# Shaping a helical minibinder against an iron chaperone

The binder covered a mixed surface on an iron chaperone from Cystobacterineae: strands and loops bearing aromatic side chains, bordered by lysines and arginines. It was a helical miniprotein of 64 residues.

Target sequence: MATKTREPKPIDAYMASLTDPAAKKTLGALRMQLRKLLPGATETISYRMPTFKVDGNAVAGFAFFKTHCGYYPFSGGVVPVLKAELDGYTTSKSGITFLPDEPLPAKLVKKLVQARLAEIATRAKKPAVAKKKALPTRRVTDAAVKRGHRT

Starting binder: NDELEYVMFELLMEMASKNEAVFDDPKKQDKFEQKAEKIFEEAEKTKDLKKMARKLKKLYKKFQ

Predicted complex (target, then binder):
Amino acid sequence: MATKTREPKPIDAYMASLTDPAAKKTLGALRMQLRKLLPGATETISYRMPTFKVDGNAVAGFAFFKTHCGYYPFSGGVVPVLKAELDGYTTSKSGITFLPDEPLPAKLVKKLVQARLAEIATRAKKPAVAKKKALPTRRVTDAAVKRGHRT
Amino acid sequence: NDELEYVMFELLMEMASKNEAVFDDPKKQDKFEQKAEKIFEEAEKTKDLKKMARKLKKLYKKFQ
């Protein structure tokens, strides 16, 4: 194999903990697809769930909950804009529920990811004047400071 | 634990559907994650799903 061992990733431990063979196969394939769709994303565990982040923004998460899998786009806007494409799927609150042996089609996963990235891009257009962190180098009022009484 | 994790995920996703700013700002997201993890750790000990839900909702309001 390569001379370098793979860097361990937090999702590796999660995947190793799965004992349901269908969930392991299905979520493993989903993980690999997300790597292709999001090159350079950070693979981490957030809220106890495998999560892909791009520039610190959560883009996609997934998990197995005993009898079903979930896909979570970290947004309340993604599922509604893909309502037609999600016809026939169980959506619950802000995510999609699916059986371990009925994986989400790769084309649908791509659309879910693209919709979330478009949201993030739209919000980033407001450049980060980000914040105005109101750090006051303040200037206390001049009067007070100036008084050599200082202070 | 599976049920606690499921309830936490569903609550977080429900909150995301109402206010996306927390999940779109990396600094707020990191801080929120840290505080949410502490709430989850407490819930693992008490098994009190209602208290966890209440604390997560209160935390989320602070980050709006």

None of these binders was made or tested, and all structures and binding effects are predictions.

At the start, the binder's first helix lay across the target's Tyr47, Met49, Phe65, Tyr72 and Phe74. Its second helix reached target Arg116 and Arg123, and its third ran past target Ser46, Tyr47, Arg48 and Lys53. In each round, a script mutated the best design so far, and the variant was compared with that parent. Mutations always refer to the binder and were discarded unless described as kept.

## The third helix at target Ser46 and Tyr47

Round 1 tried Glu33Val. The glutamate had hydrogen-bonded to target Ser46, rested against Tyr47 and formed a salt bridge with Lys53. With valine there, engagement with the target was predicted to be severely impaired. The variant could not be placed reliably on the target, leaving its contacts unknown. Valine cannot hydrogen-bond through its side chain, so this site probably needed a polar group.

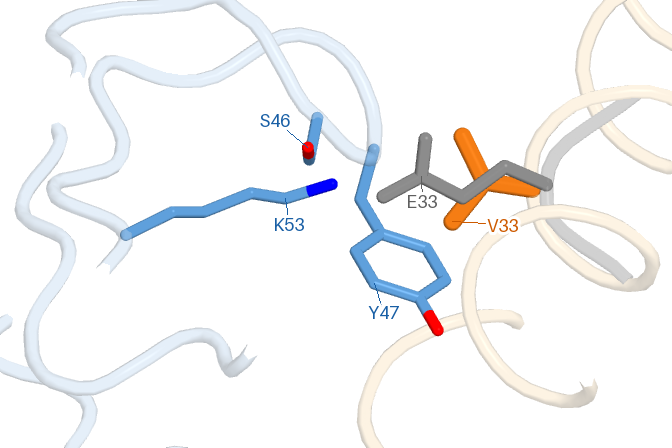
Glu33Val beside target Ser46, Tyr47 and Lys53, with the old side chain in gray, the new one in orange and target residues in blue. These views use one predicted model apiece and draw its polar contacts as dashes; the description keeps to bonds found in a majority of the models.

## The first helix and its neighbors

Round 2 made Glu14Met, at a first-helix position that only grazed target Ser94. The variant showed essentially unchanged predicted binding. Methionine grazed the same serine, while a few contacts elsewhere along the helix lapsed. The position seemed too peripheral for a hydrophobic side chain to add much.

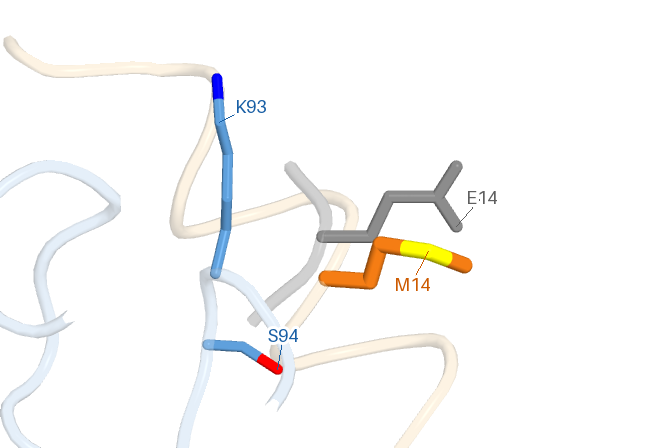
Glu14Met near target Lys93 and Ser94.

Round 3 introduced Glu5Met where the glutamate had leaned on target Arg48. All told, the variant was predicted to bind about as well as its parent. Methionine retained that contact and reached target Phe65, but binder Glu20 lost its salt bridge to target Arg123. Gain and loss may have canceled.

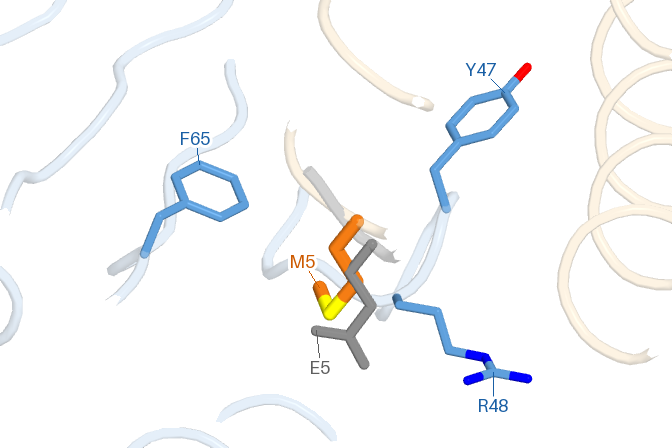
Glu5Met with target Tyr47, Arg48 and Phe65.

Round 4 reversed the charge of that same neighbor of target Arg48 with Glu5Lys. Engagement was expected to be preserved. Lysine lay against target Phe65 instead, and the binder shifted: its Ala16 met target Ser75 and Gly76, while its Tyr6 and Phe9 gave up some packing. Position 5 apparently did not require a particular charge.

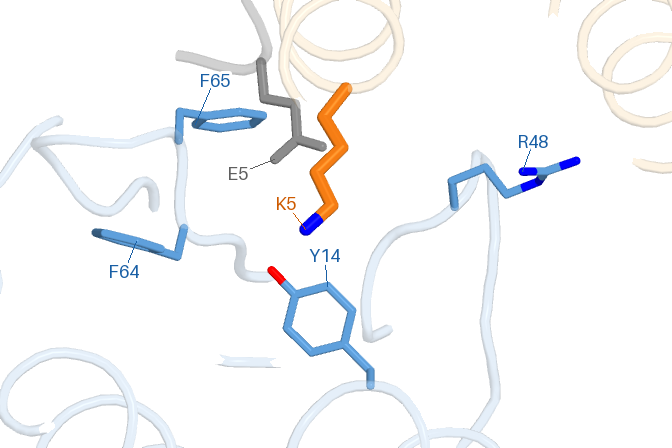
Glu5Lys with target Arg48, Phe64 and Phe65.

Round 5 shortened two acids with Glu5Asp + Glu33Asp. Glu5 had touched target Arg48, and Glu33 had engaged target Ser46, Tyr47 and Lys53. The variant showed reduced binding in the prediction. Asp5 moved against target Phe65, and Asp33 bonded to the backbone of target Tyr47 but no longer paired with Lys53. Binder Met8 and Ala36 also left that tyrosine. The decline could not be assigned to either mutation alone.

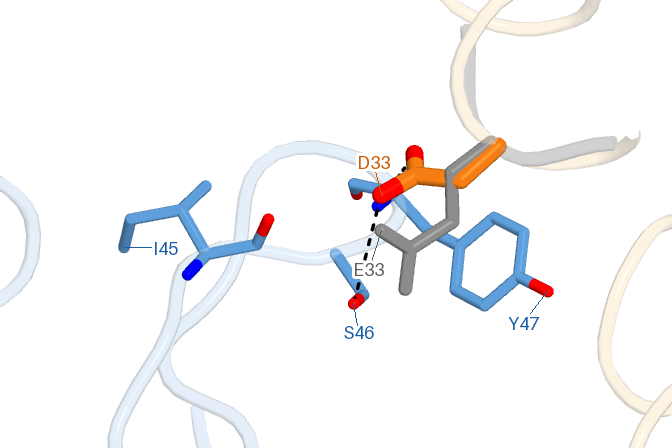
Glu33Asp with target Ile45, Ser46 and Tyr47, the old binder overlaid on the new pose.

Round 6 tried Glu10Asp on a first-helix residue that brushed target Tyr72 and Ser92. Overall, the variant was predicted to bind no differently. The shorter aspartate made no lasting contact, suggesting that those light touches had contributed little at this stage.

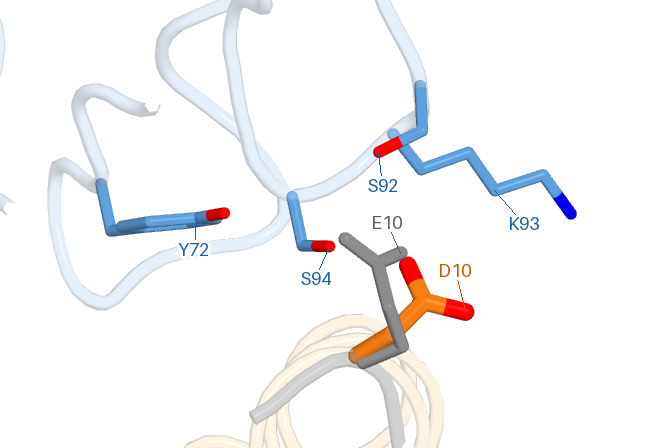
Glu10Asp near target Tyr72, Ser92, Lys93 and Ser94.

## The second helix and the fold around it

Round 7 combined Phe23Met + Asp24Asn in the second helix. Phe23 had nestled against target Tyr47 and Phe74, with its backbone bonded to Arg116, while Asp24 had formed salt bridges with target Arg116 and Arg123. With both mutations, predicted engagement was enhanced, and the pair was kept. Met23 touched target Ser75, and Asn24 stayed against Arg123 without the salt bridges. Binder Met13, Ser17 and Pro26 gained contacts with target Tyr47, Ser75 and Asn57, respectively. The binder may have settled more comfortably, although neither mutation could be credited separately.

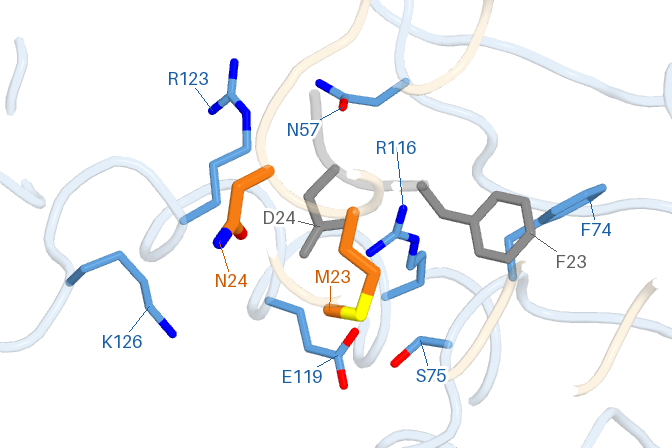
Phe23Met + Asp24Asn with target Phe74, Ser75, Arg116 and Arg123.

Round 8 paired Tyr6Leu + Met23Trp. Tyr6 had rested on target Phe65 and His68, and Met23 on target Ser75. The variant showed weaker predicted binding. Leu6 held only Phe65, while Trp23 reached target Tyr47 and Phe74. The contacts just gained by binder Met13, Ser17 and Pro26 disappeared. A bulky ring at position 23 may have undone that seating, but losing the tyrosine could also have been responsible.

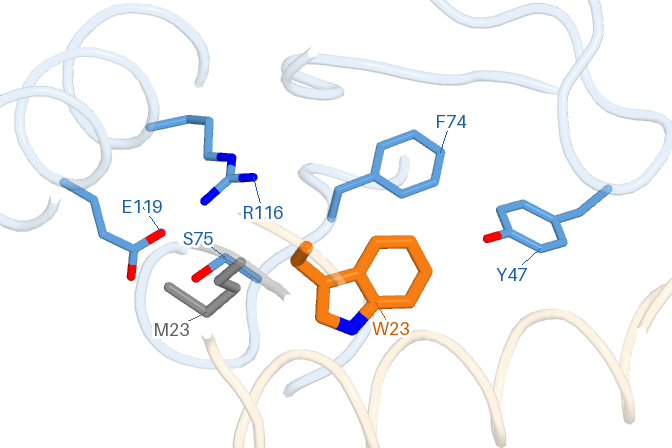
Met23Trp with target Tyr47, Phe74, Ser75 and Arg116.

Round 9 made Met52Phe in the fourth helix, where the methionine had no sustained contact with the target. On balance, the variant was predicted to bind more strongly, and Phe52 was kept. It too stayed clear of the target, yet binder Tyr6 gained a hydrogen bond to target His68, and binder Met23 reached target Phe74. The effect was presumably indirect, perhaps through altered packing among the binder's helices.

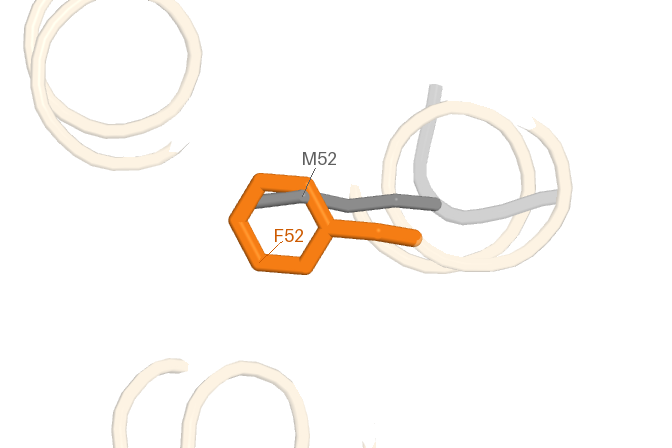
Met52Phe, with no target residue close enough to be drawn.

Round 10 placed Pro26His at the start of the third helix, where proline had sat against target Gly56 and Asn57. Engagement was predicted to be impaired. Histidine touched the same residues, but binder Met23 slipped off target Phe74. Proline restricts the backbone and often suits the beginning of a helix, so it may have helped position the preceding segment.

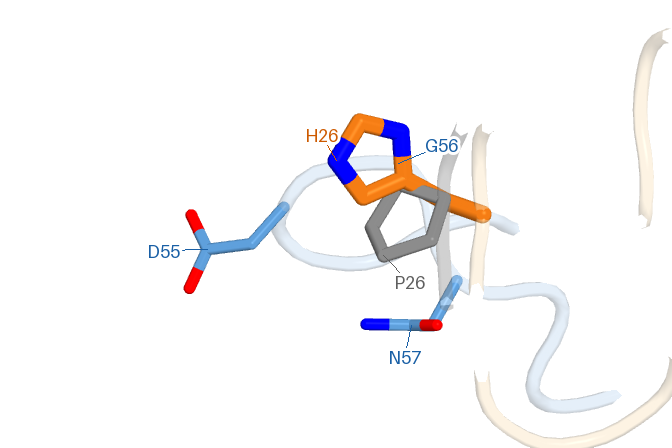
Pro26His beside target Asp55, Gly56 and Asn57.

Round 11 tested Asn24Leu. By then, the asparagine hydrogen-bonded to target Arg116 and lay along Arg123. The variant showed much the same computed binding. Leucine traded the hydrogen bond for packing against target Ile120 and retained Arg123, while binder Met23 lost target Phe74. Because an arginine offers a hydrocarbon stem as well as a charged tip, this site could plausibly accept either kind of neighbor.

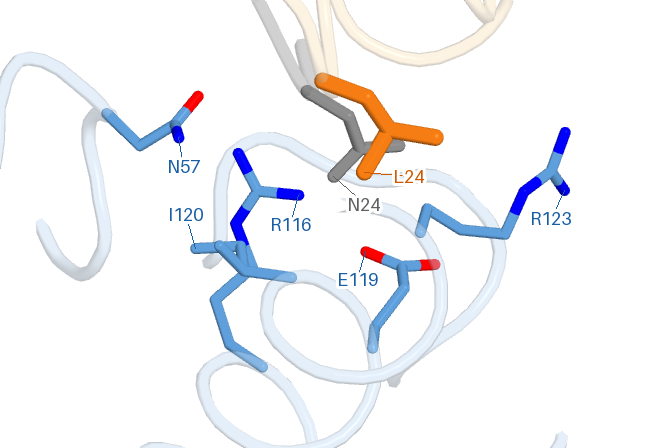
Asn24Leu with target Arg116, Ile120 and Arg123.

## Along the target's Lys93 loop and aromatic patch

Round 12 brought Glu14Asp + Glu20Pro. Glu14 had lightly touched target Lys93 and Ser94, and Glu20 had formed a salt bridge with target Arg123. Taken together, the mutations were predicted to weaken binding. Asp14 brushed only Ser94, and Pro20 hardly reached Arg123. The lost salt bridge, proline's constraint on the second helix or the shorter acid could each have contributed.

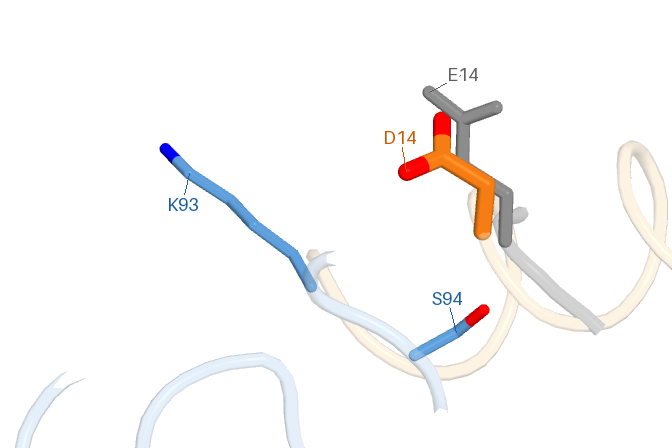
Glu14Asp near target Lys93 and Ser94.

Round 13 tried Glu14Lys alone, replacing the glutamate that skimmed target Lys93 and Ser94. With this mutation, engagement was expected to suffer. Lysine grazed only Ser94, and binder Glu33 lost a hydrogen bond to the backbone of target Tyr47. Since neutral methionine had been tolerated earlier, repulsion from target Lys93 seemed a likelier cause than simple loss of the acid.

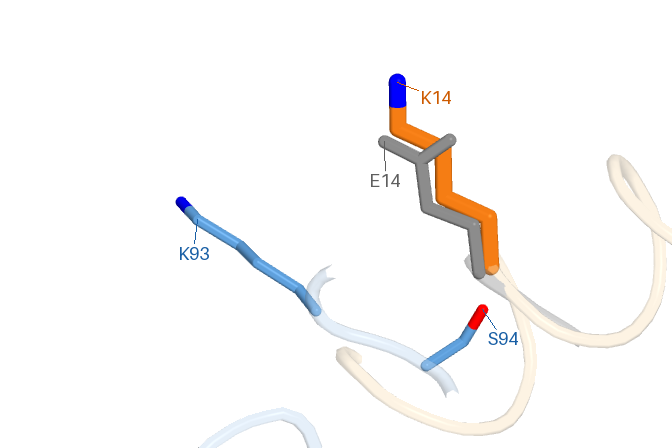
Glu14Lys near target Lys93 and Ser94.

Round 14 introduced Met13Lys. This first-helix methionine had fitted among target Tyr47, Met49 and Phe74. The variant showed sharply reduced predicted binding. Lysine lay against target Tyr72 and Ser94 instead, while binder Tyr6 lost target His68 and binder Phe9 lost target Tyr47. A charge is costly to bury, so lysine probably avoided the hydrophobic patch and unsettled the helix.

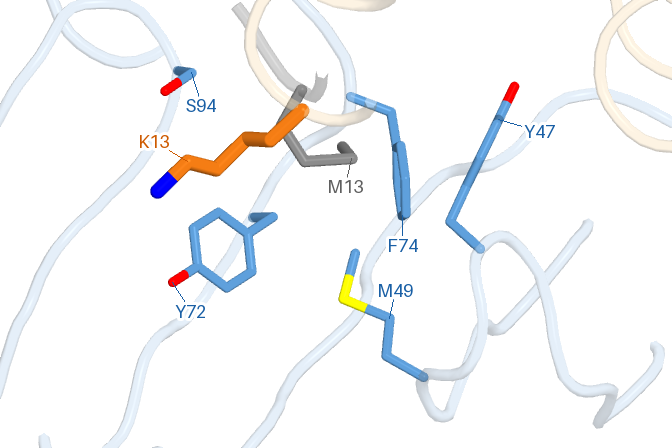
Met13Lys among target Tyr47, Met49, Tyr72, Phe74 and Ser94.

## Around target Tyr47 and Arg48

Round 15 made Glu33Asp on its own. The glutamate had bonded to target Ser46 and the Tyr47 backbone, packed against both residues and paired with Lys53. All told, the variant was predicted to bind more strongly, and Asp33 was kept. It retained the packing and the backbone bond, without the Ser46 bond or the salt bridge. Binder Gln29 gained a hydrogen bond to target Tyr47, and binder Phe9 and Glu37 packed against target Arg48, though Phe9 left Tyr47. The shorter acid may have drawn the third helix closer. In round 5 it had come with Glu5Asp and a different parent, either of which could explain the contrast.

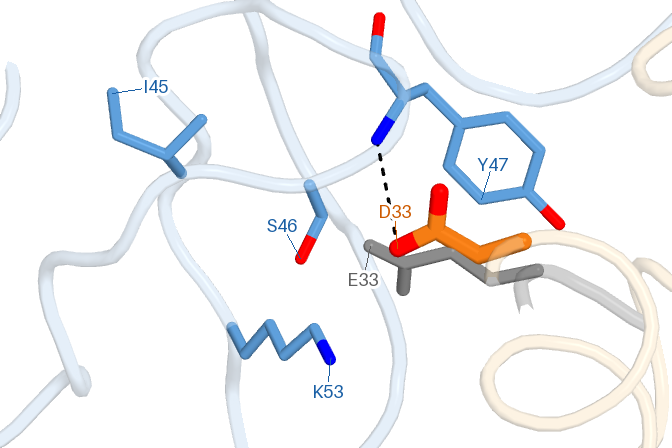
Glu33Asp with target Ile45, Ser46, Tyr47 and Lys53.

Round 16 combined Phe9Val + Glu14Asn. Phe9 had spanned target Arg48, Met49, Phe65 and Tyr72, and Glu14 had by now formed a salt bridge with target Lys93. Engagement was predicted to be greatly impaired. Val9 reached only Phe65, Asn14 just brushed target Ser94, and binder Tyr6 lost its hydrogen bond to target His68. Removing the large ring probably left a gap, though its cost could not be separated from that of the salt bridge.

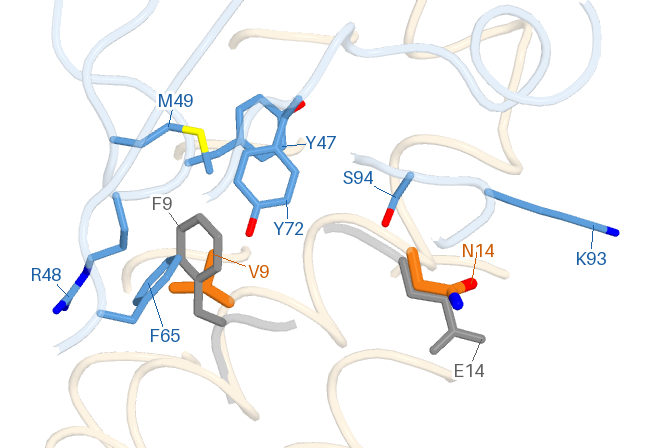
Phe9Val + Glu14Asn with target Arg48, Met49, Phe65, Tyr72 and Lys93.

Round 17 tried Glu41Gln, at a third-helix position with no regular target partner. The variant showed about the same modelled binding. Glutamine made only glancing contact with target Arg48, so the position likely lay too far out for its charge to matter.

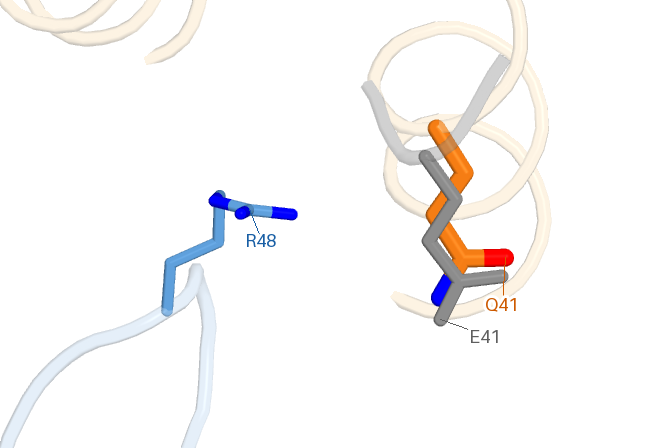
Glu41Gln near target Arg48.

Round 18 made Leu12Phe, where the first-helix leucine had rested on target Tyr47. Altogether, the variant was predicted to bind more weakly. Phenylalanine still met the tyrosine, and binder Glu10 and Met23 gained contacts, but binder Glu37 lost its packing against target Arg48. The contacts did not clearly explain the decline; the larger ring may have crowded the site.

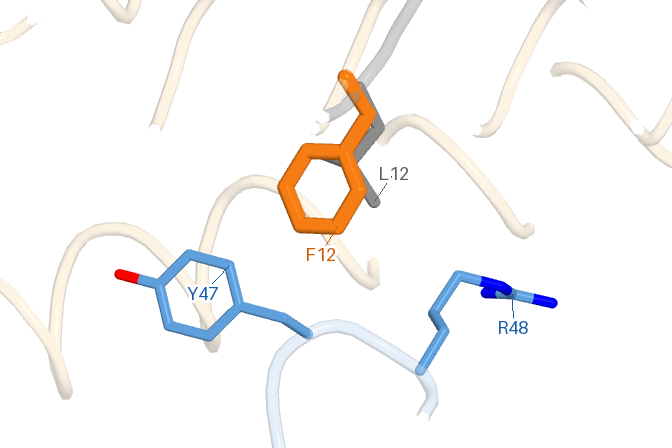
Leu12Phe beside target Tyr47 and Arg48.

## The whole interface

The best design overall came from round 15 and carried Phe23Met + Asp24Asn + Glu33Asp + Met52Phe. It was predicted to bind far better than the starting binder, with a confidently modelled interface.

Final binder: NDELEYVMFELLMEMASKNEAVMNDPKKQDKFDQKAEKIFEEAEKTKDLKKFARKLKKLYKKFQ

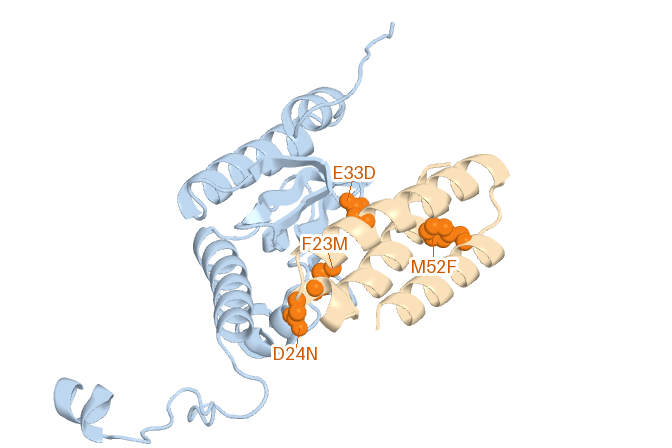
The final complex, with the target in pale blue, the binder in pale orange and side chains that differ from the start as orange spheres.

The predictions favored a hydrophobic first-helix face, with binder Phe9 and Met13 covering target Met49, Phe65, Tyr72 and Phe74, and binder Leu12 against target Tyr47. Beside these, binder Tyr6 supplied both a ring and a hydrogen bond to target His68. In the third helix they favored proline at position 26 and a short acid at 33, able to bond to the backbone of target Tyr47. Binder acids met the basic rim: Glu14 at target Lys93, Asp30 at Lys53, and Glu37 and Glu44 at Arg48. Methionine at 23 with asparagine at 24 was also favored, as was phenylalanine at 52, away from the interface. Binder positions 5, 10, 24 and 41 tolerated the single mutations tried.

The predictions argued most strongly against valine at binder position 33, lysine at 13, and shrinking Phe9 together with neutralizing Glu14. They also disfavored lysine at 14, histidine at 26 and phenylalanine at 12. Overall, they favored close hydrophobic packing and well-placed polar groups over added bulk or the preservation of every salt bridge.